The starting design was a nanobody that sat against the helices and connecting loops of a bacterial helix-turn-helix domain-containing protein.

Target sequence: MPTSILTTDDLYDFKLELLRELKKLLQDKAPTAIKKYLKSAEVMEMLQISPGTLQNLRINGTLPYTKIGGIILYEYEEILRILQENKVAS

Starting nanobody: QVQLVESGGGLVQAGDSLRLSCAASGRTSGILNMGWFRQAPGKERERVASITRSNGRIDYADSVKGRFTISRDNAKRTLYLQMNTLKPEDTAVYYCAAFNLREGYYWGQGTQVTVSS

Co-folded model of the target and the binder:
Amino acid sequence: MPTSILTTDDLYDFKLELLRELKKLLQDKAPTAIKKYLKSAEVMEMLQISPGTLQNLRINGTLPYTKIGGIILYEYEEILRILQENKVAS
Amino acid sequence: QVQLVESGGGLVQAGDSLRLSCAASGRTSGILNMGWFRQAPGKERERVASITRSNGRIDYADSVKGRFTISRDNAKRTLYLQMNTLKPEDTAVYYCAAFNLREGYYWGQGTQVTVSS
């Protein structure tokens, strides 16, 4: 693999691409409402699960996710659905 | 806890169909996802198909899309995998799996599917 050097221009370009993708996601998914998104650490804390369990939720399809620029985001409403269903099962 | 028992495996020819069944007994509350995994000799266990309980969303591995169909019968507490157009590379032990948020996966004992050319 060739050696890569990260420059200030690379960081700026990444920032612009990230903002562009987030704008597309917001426009496509919620024309009437803004959806709350969470990162993996917040999800693990809310559900009190391990990283391995979170990976299982992604892989088996139980918890949908969006990947933007290497960042994985989860919809808050999906977390609530898991909590509500787990509450009834308890 | 849930107990899972697979059935329907066997030896078939390429191009044939098989239907696997997974009977679930015991407590099924808390199961968020059910599905089928398979493991060929010398390979890692891989997901074949799954159903999420909360919204009914079905997910398939790319290698089986269009050929396999997962379904469930809630009254019978049974999960099915209809496998059409079987290929030798589908040869594996097929496992029924149920995922619980706290306890992880529950697995059946597996059923052998062998597809000869």

All structures here were computed, and every verdict on binding came from a prediction rather than a measurement. Numbering runs sequentially along each chain, not by an antibody scheme.

The nanobody's CDR1 lay on target T62 through L32 and N33. Framework R47 and CDR2 residues S50, T52 and R57 hydrogen-bonded to the target backbone from I59 to G61, while binder R53 formed a salt bridge with target E85. In CDR3, F99 and L101 shared target L57, R102 bonded to the backbone of target L47 and Q48, and Y105 bonded to target N60. Each mutant was made from, and compared with, the best design so far, called the reference.

L32→M + F99→Y ranked higher than the starting design and became the reference. In CDR1, leucine had touched only target T62, whereas the longer, flexible methionine also reached I82 and E85. In CDR3, tyrosine kept the phenylalanine's packing against target N56 and L57. The methionine's reach may have helped, but the two replacements were not separated.

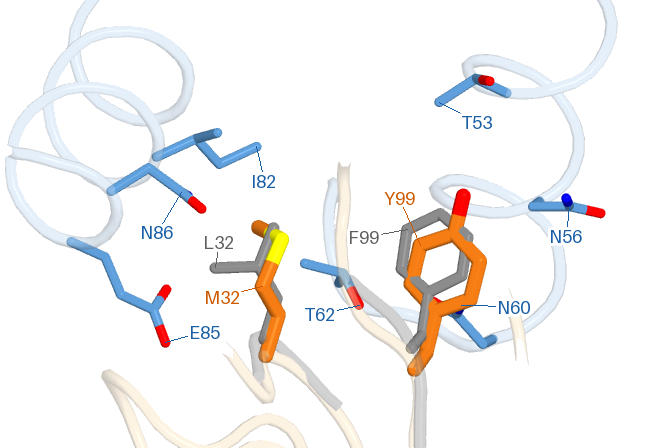
L32→M + F99→Y near target N56, T62, I82 and E85, with old side chains gray, new ones orange and target residues blue. These views use one predicted model apiece and draw its polar contacts as dashes; the text goes by what most predictions agree on, which may be fewer bonds.

Y105→S was predicted to be deleterious and was dropped. The CDR3 tyrosine had rested on target N56 and hydrogen-bonded to N60, and serine, probably too short, held neither. Binder N33 also lost its hydrogen bonds to target N60 and T62, and new packing by binder N33 and F37 apparently did not compensate.

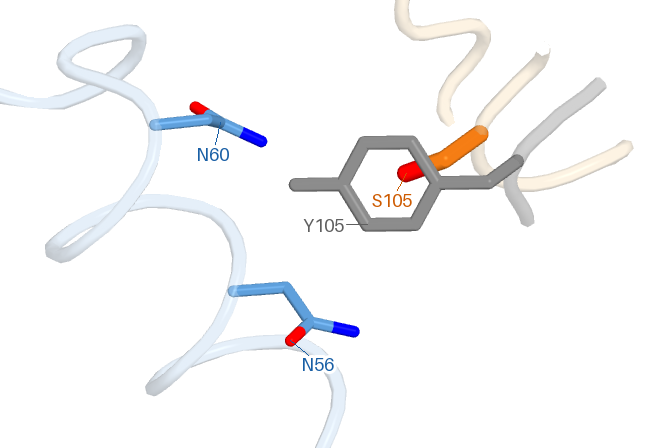
Y105→S beside target N56 and N60.

T52→S + L101→I scored far below the reference. Binder T52 had bonded to the backbone of target G61 and leaned on T62, while L101 had nestled among target I49, L57 and N86. The mutant could not be placed reliably on the target. Removing a methyl group or moving a branch point may have spoiled a close fit, though which mattered was unresolved.

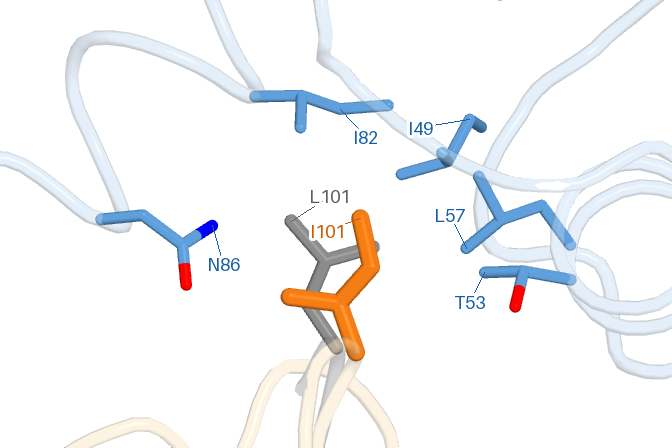
L101→I among target I49, L57 and N86.

M32→L + N33→S was predicted to be neutral, so the reference stood. Here leucine reached the same target residues as methionine, suggesting that this reach did not require the longer side chain. Serine kept the hydrogen bond to target T62 but gave up the asparagine's contacts with N60. In CDR2, S54 and R57 gained hydrogen bonds and T52 lost its own, so the changes may have cancelled.

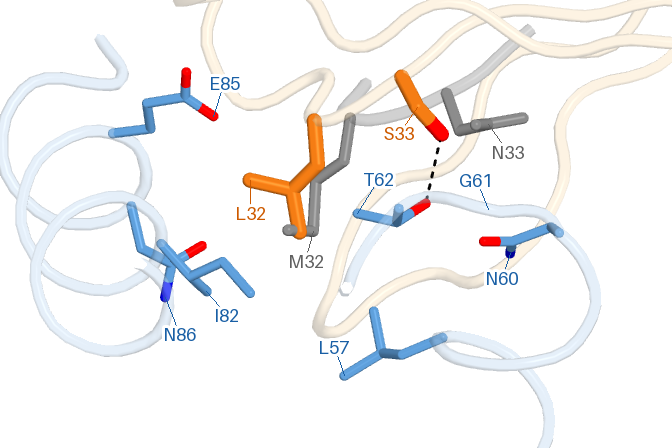
M32→L + N33→S with target N60, T62, I82 and E85.

N55→D + R57→G, both in CDR2, was computed to be strongly unfavorable. Binder N55 had lain against target R81, and binder R57 against target P64. No dependable arrangement of the complex emerged. Aspartate might in principle have paired with R81, but glycine left no side chain to cover P64 and could have loosened the loop.

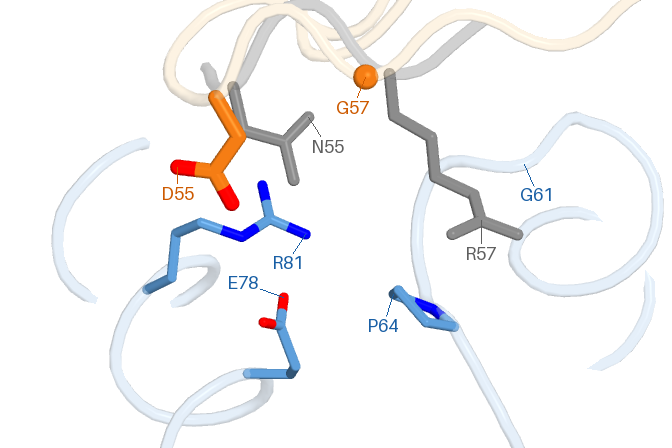
N55→D + R57→G near target G61, P64 and R81.

N33→T scored above the reference and was carried forward. Threonine kept this CDR1 position's hydrogen bond to target T62 and released N60, against which binder Y99 and Y105 now packed. Binder R57 gained a bond to the T62 backbone, while binder T52 lost its contacts. The compact, branched side chain plausibly let the aromatic rings settle around N60.

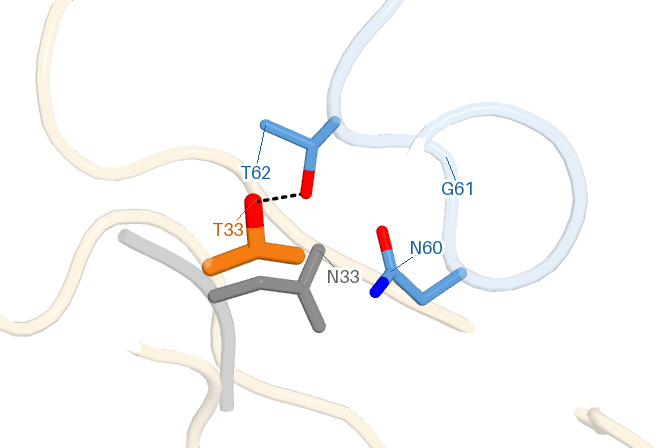
N33→T beside target N60, G61 and T62.

With I31→V + S54→H, the design ranked lower. Binder I31 in CDR1 had only grazed target E85, and valine made no lasting contact. In CDR2, S54 had hydrogen-bonded to target R81 and E85, but the bulkier histidine held only R81. Binder R57 also lost its bond to the target T62 backbone, although it no longer sat near the like-charged R81. The lost hydrogen bonds may have outweighed that relief.

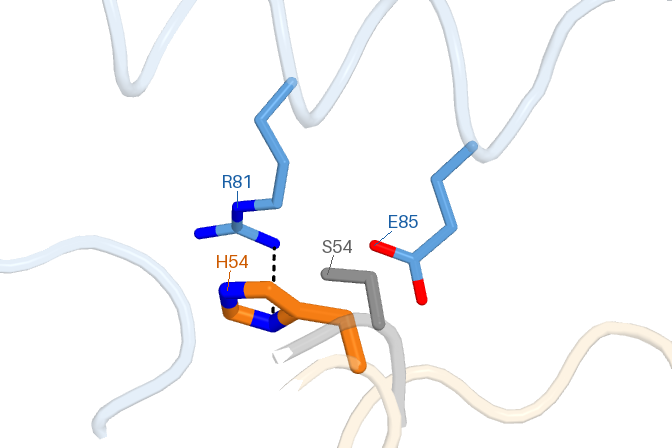
S54→H with target R81 and E85.

D59→P + Y99→E was predicted to be highly deleterious. Binder D59 in CDR2 had merely brushed target G61, whereas Y99 had covered target N56, L57 and N60. The mutant's position on the target was uncertain. Glutamate would have put a charge beside the hydrophobic L57, and proline could have distorted the nanobody's backbone, so either might have been responsible.

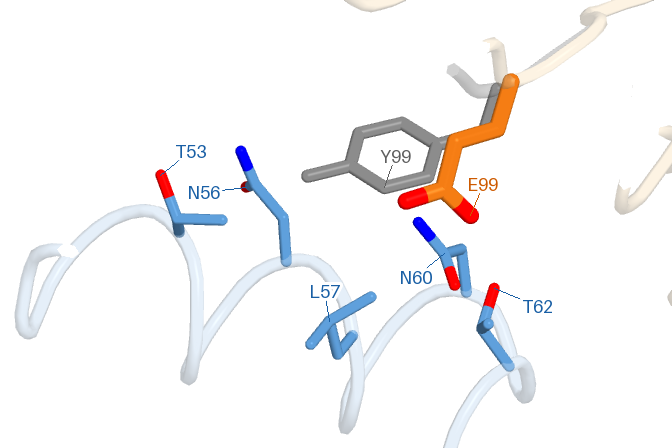
Y99→E laid onto the reference's pose, near target N56, L57 and N60.

T33→S ranked far lower than the reference. Serine retained the hydrogen bond to target T62 and packed against it too. Binder M32 traded target E85 for L57, and binder T52 and S54 gained contacts. These shifts did not explain so large a drop. Threonine's methyl group may have helped hold CDR1 in shape.

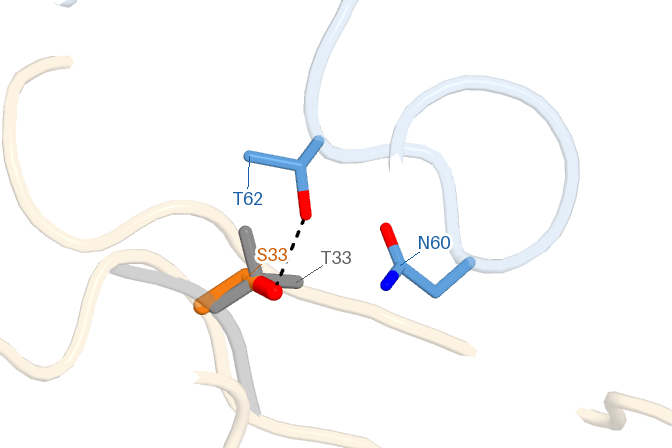
T33→S beside target N60 and T62.

The mutant S54→R + Y99→G scored far below the reference. It yielded no trustworthy model of the interface. Arginine replaced a small hydrogen-bonding partner of target R81 and E85 with a long cation that R81 might repel. Glycine removed the ring that had covered target N56, L57 and N60. Both were plausible costs.

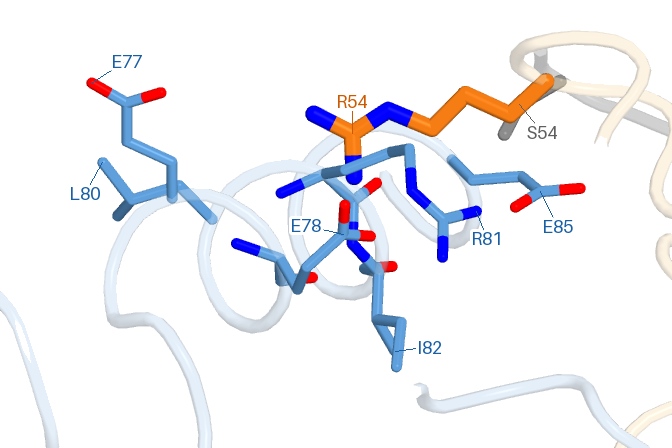
S54→R superimposed on the reference's pose, near target E78, R81 and E85.

M32→L + Y99→F was computed to be very unfavorable. Leucine stayed on target T62 and E85 but lost I82, while phenylalanine touched the same target N56, L57 and N60 as tyrosine. The visible change was small for such an outcome. Since leucine had been tolerated earlier alongside S33, the missing tyrosine hydroxyl was a suspect, though the surrounding sequence differed.

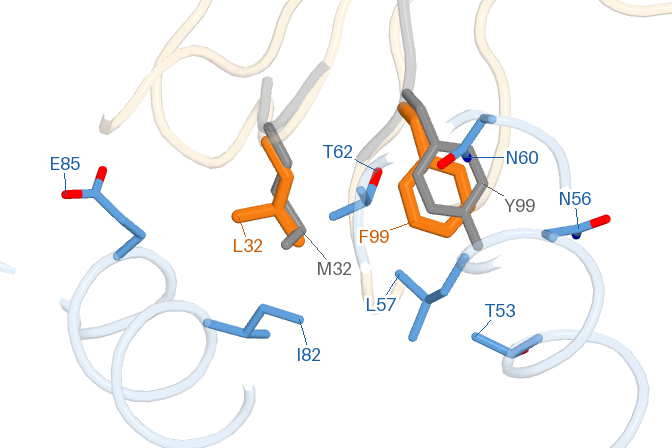
M32→L + Y99→F with target N56, L57, N60, T62 and I82.

R53→Q + Y99→F ranked far lower. In the reference, R53 of CDR2 had only skimmed target E85. Glutamine lost that touch and the complementary charge, and binder S54 stopped packing on target R81. Phenylalanine again kept the ring's contacts. Two large losses sharing Y99→F suggested a role for the hydroxyl, but that replacement was never tested alone.

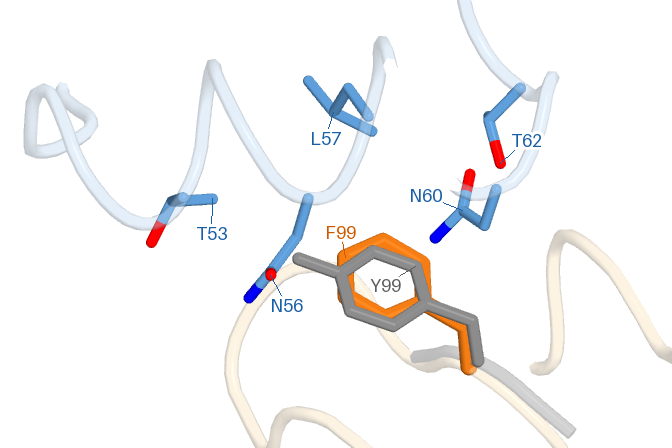
Y99→F near target N56, L57 and N60.

For M32→K + Y105→F, the predicted effect was strongly deleterious. Methionine had lain across target T62, I82 and E85, and tyrosine had packed on target N56 and N60 while hydrogen-bonding to the latter. The new contacts could not be read with confidence. Lysine would have brought a charge toward the nonpolar I82, and phenylalanine lacked the hydroxyl to bond with N60.

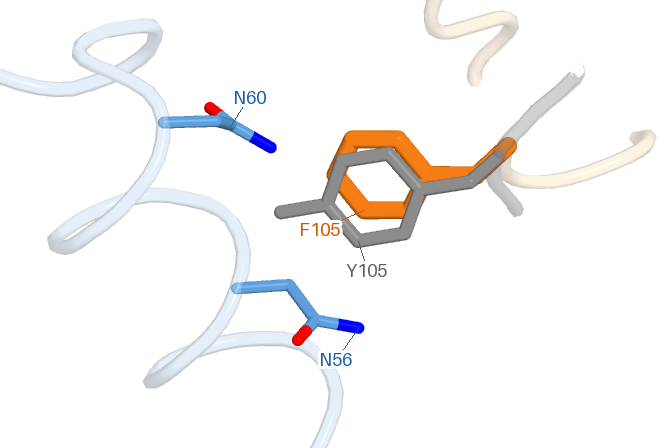
Y105→F overlaid on the reference's pose, beside target N56 and N60.

I31→R scored far below the reference. The isoleucine had made only glancing contact with target E85, and arginine might have been expected to pair with that acid, yet no reliable complex was predicted. The old contact did not account for this. Isoleucine may instead have supported the shape of CDR1.

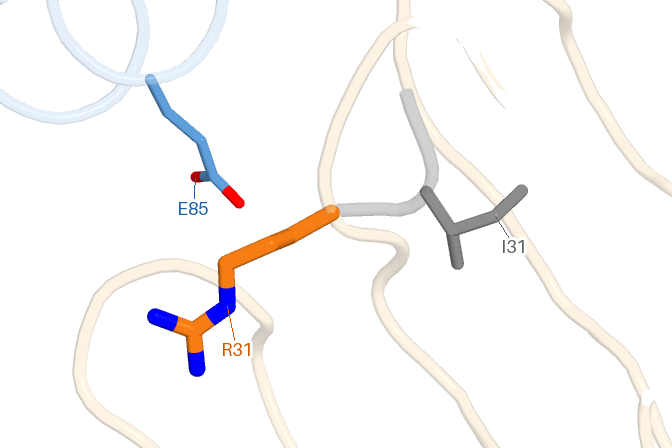
I31→R placed on the reference's pose, near target E85.

D59→N + E103→K was computed to be favorable, and this mutant became the reference. Asparagine in CDR2 brushed target G61 as aspartate had, and position 103 in CDR3 made no persistent contact before or after. Binder R47 lost its packing on target N60, so the contacts offered no explanation. The pair removed two negative charges and added a positive one, which may have suited acidic target residues at longer range.

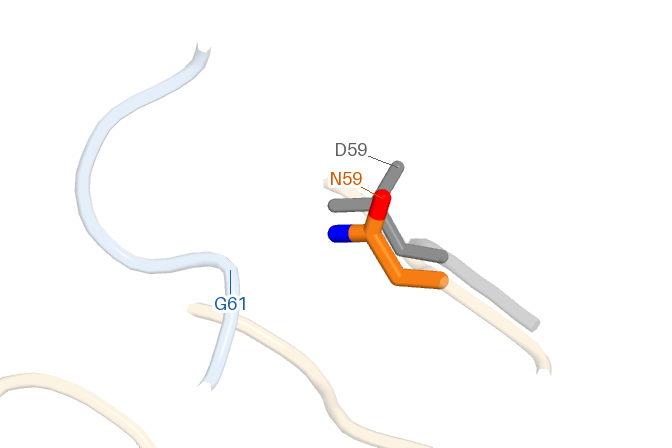
D59→N beside target G61.

R53→I + N59→T ranked lower and was not kept. Isoleucine gave up the arginine's faint contact with target E85, while threonine touched target G61 as lightly as asparagine had. Binder M32 lost its packing on E85, although binder S54 gained some there and binder R47 returned to target N60. Losing a positive charge near E85 was a possible cause.

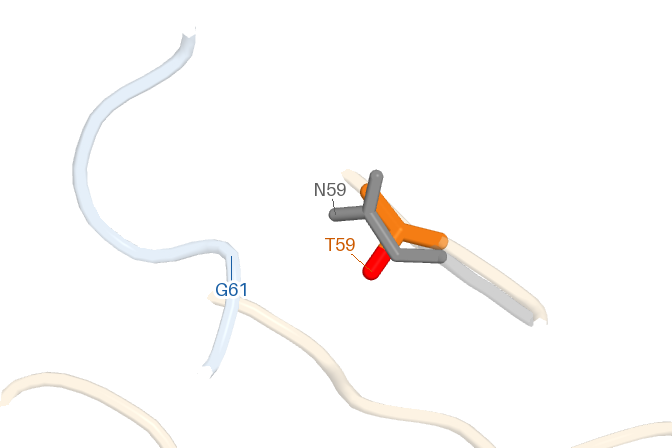
N59→T beside target G61.

The best design overall carried L32→M + N33→T + D59→N + F99→Y + E103→K. It ranked far higher than the start, and its interface was predicted with confidence.

Final nanobody: QVQLVESGGGLVQAGDSLRLSCAASGRTSGIMTMGWFRQAPGKERERVASITRSNGRINYADSVKGRFTISRDNAKRTLYLQMNTLKPEDTAVYYCAAYNLRKGYYWGQGTQVTVSS

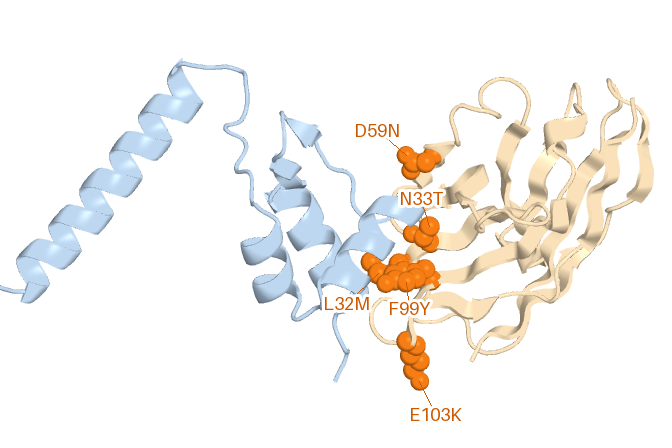
The final complex, with the target pale blue, the binder pale orange and side chains that differ from the start as orange spheres.

The predictions favored a binder that surrounded target N56 to T62 with aromatic packing and hydrogen bonds. That meant tyrosines at binder positions 99 and 105 over target N56 and N60, and threonine at binder 33, in preference to asparagine or serine, against target T62. Nonpolar M32 and L101 on the binder covered target I82, I49 and L57, and a small, polar S54 bonded to target E85. Binder R47, S50, R57 and R102 held the target's backbone, although only R57 was ever varied. A more positive charge around the rim also appeared to be favored.

The predictions disfavored serine at binder 33 or 105 and arginine at 31, each tested alone. Paired replacements argued, less directly, against removing the ring or hydroxyl at binder 99, charging 32, enlarging 54, giving up the arginines at 53 and 57, or reshaping 52 and 101 together, even conservatively.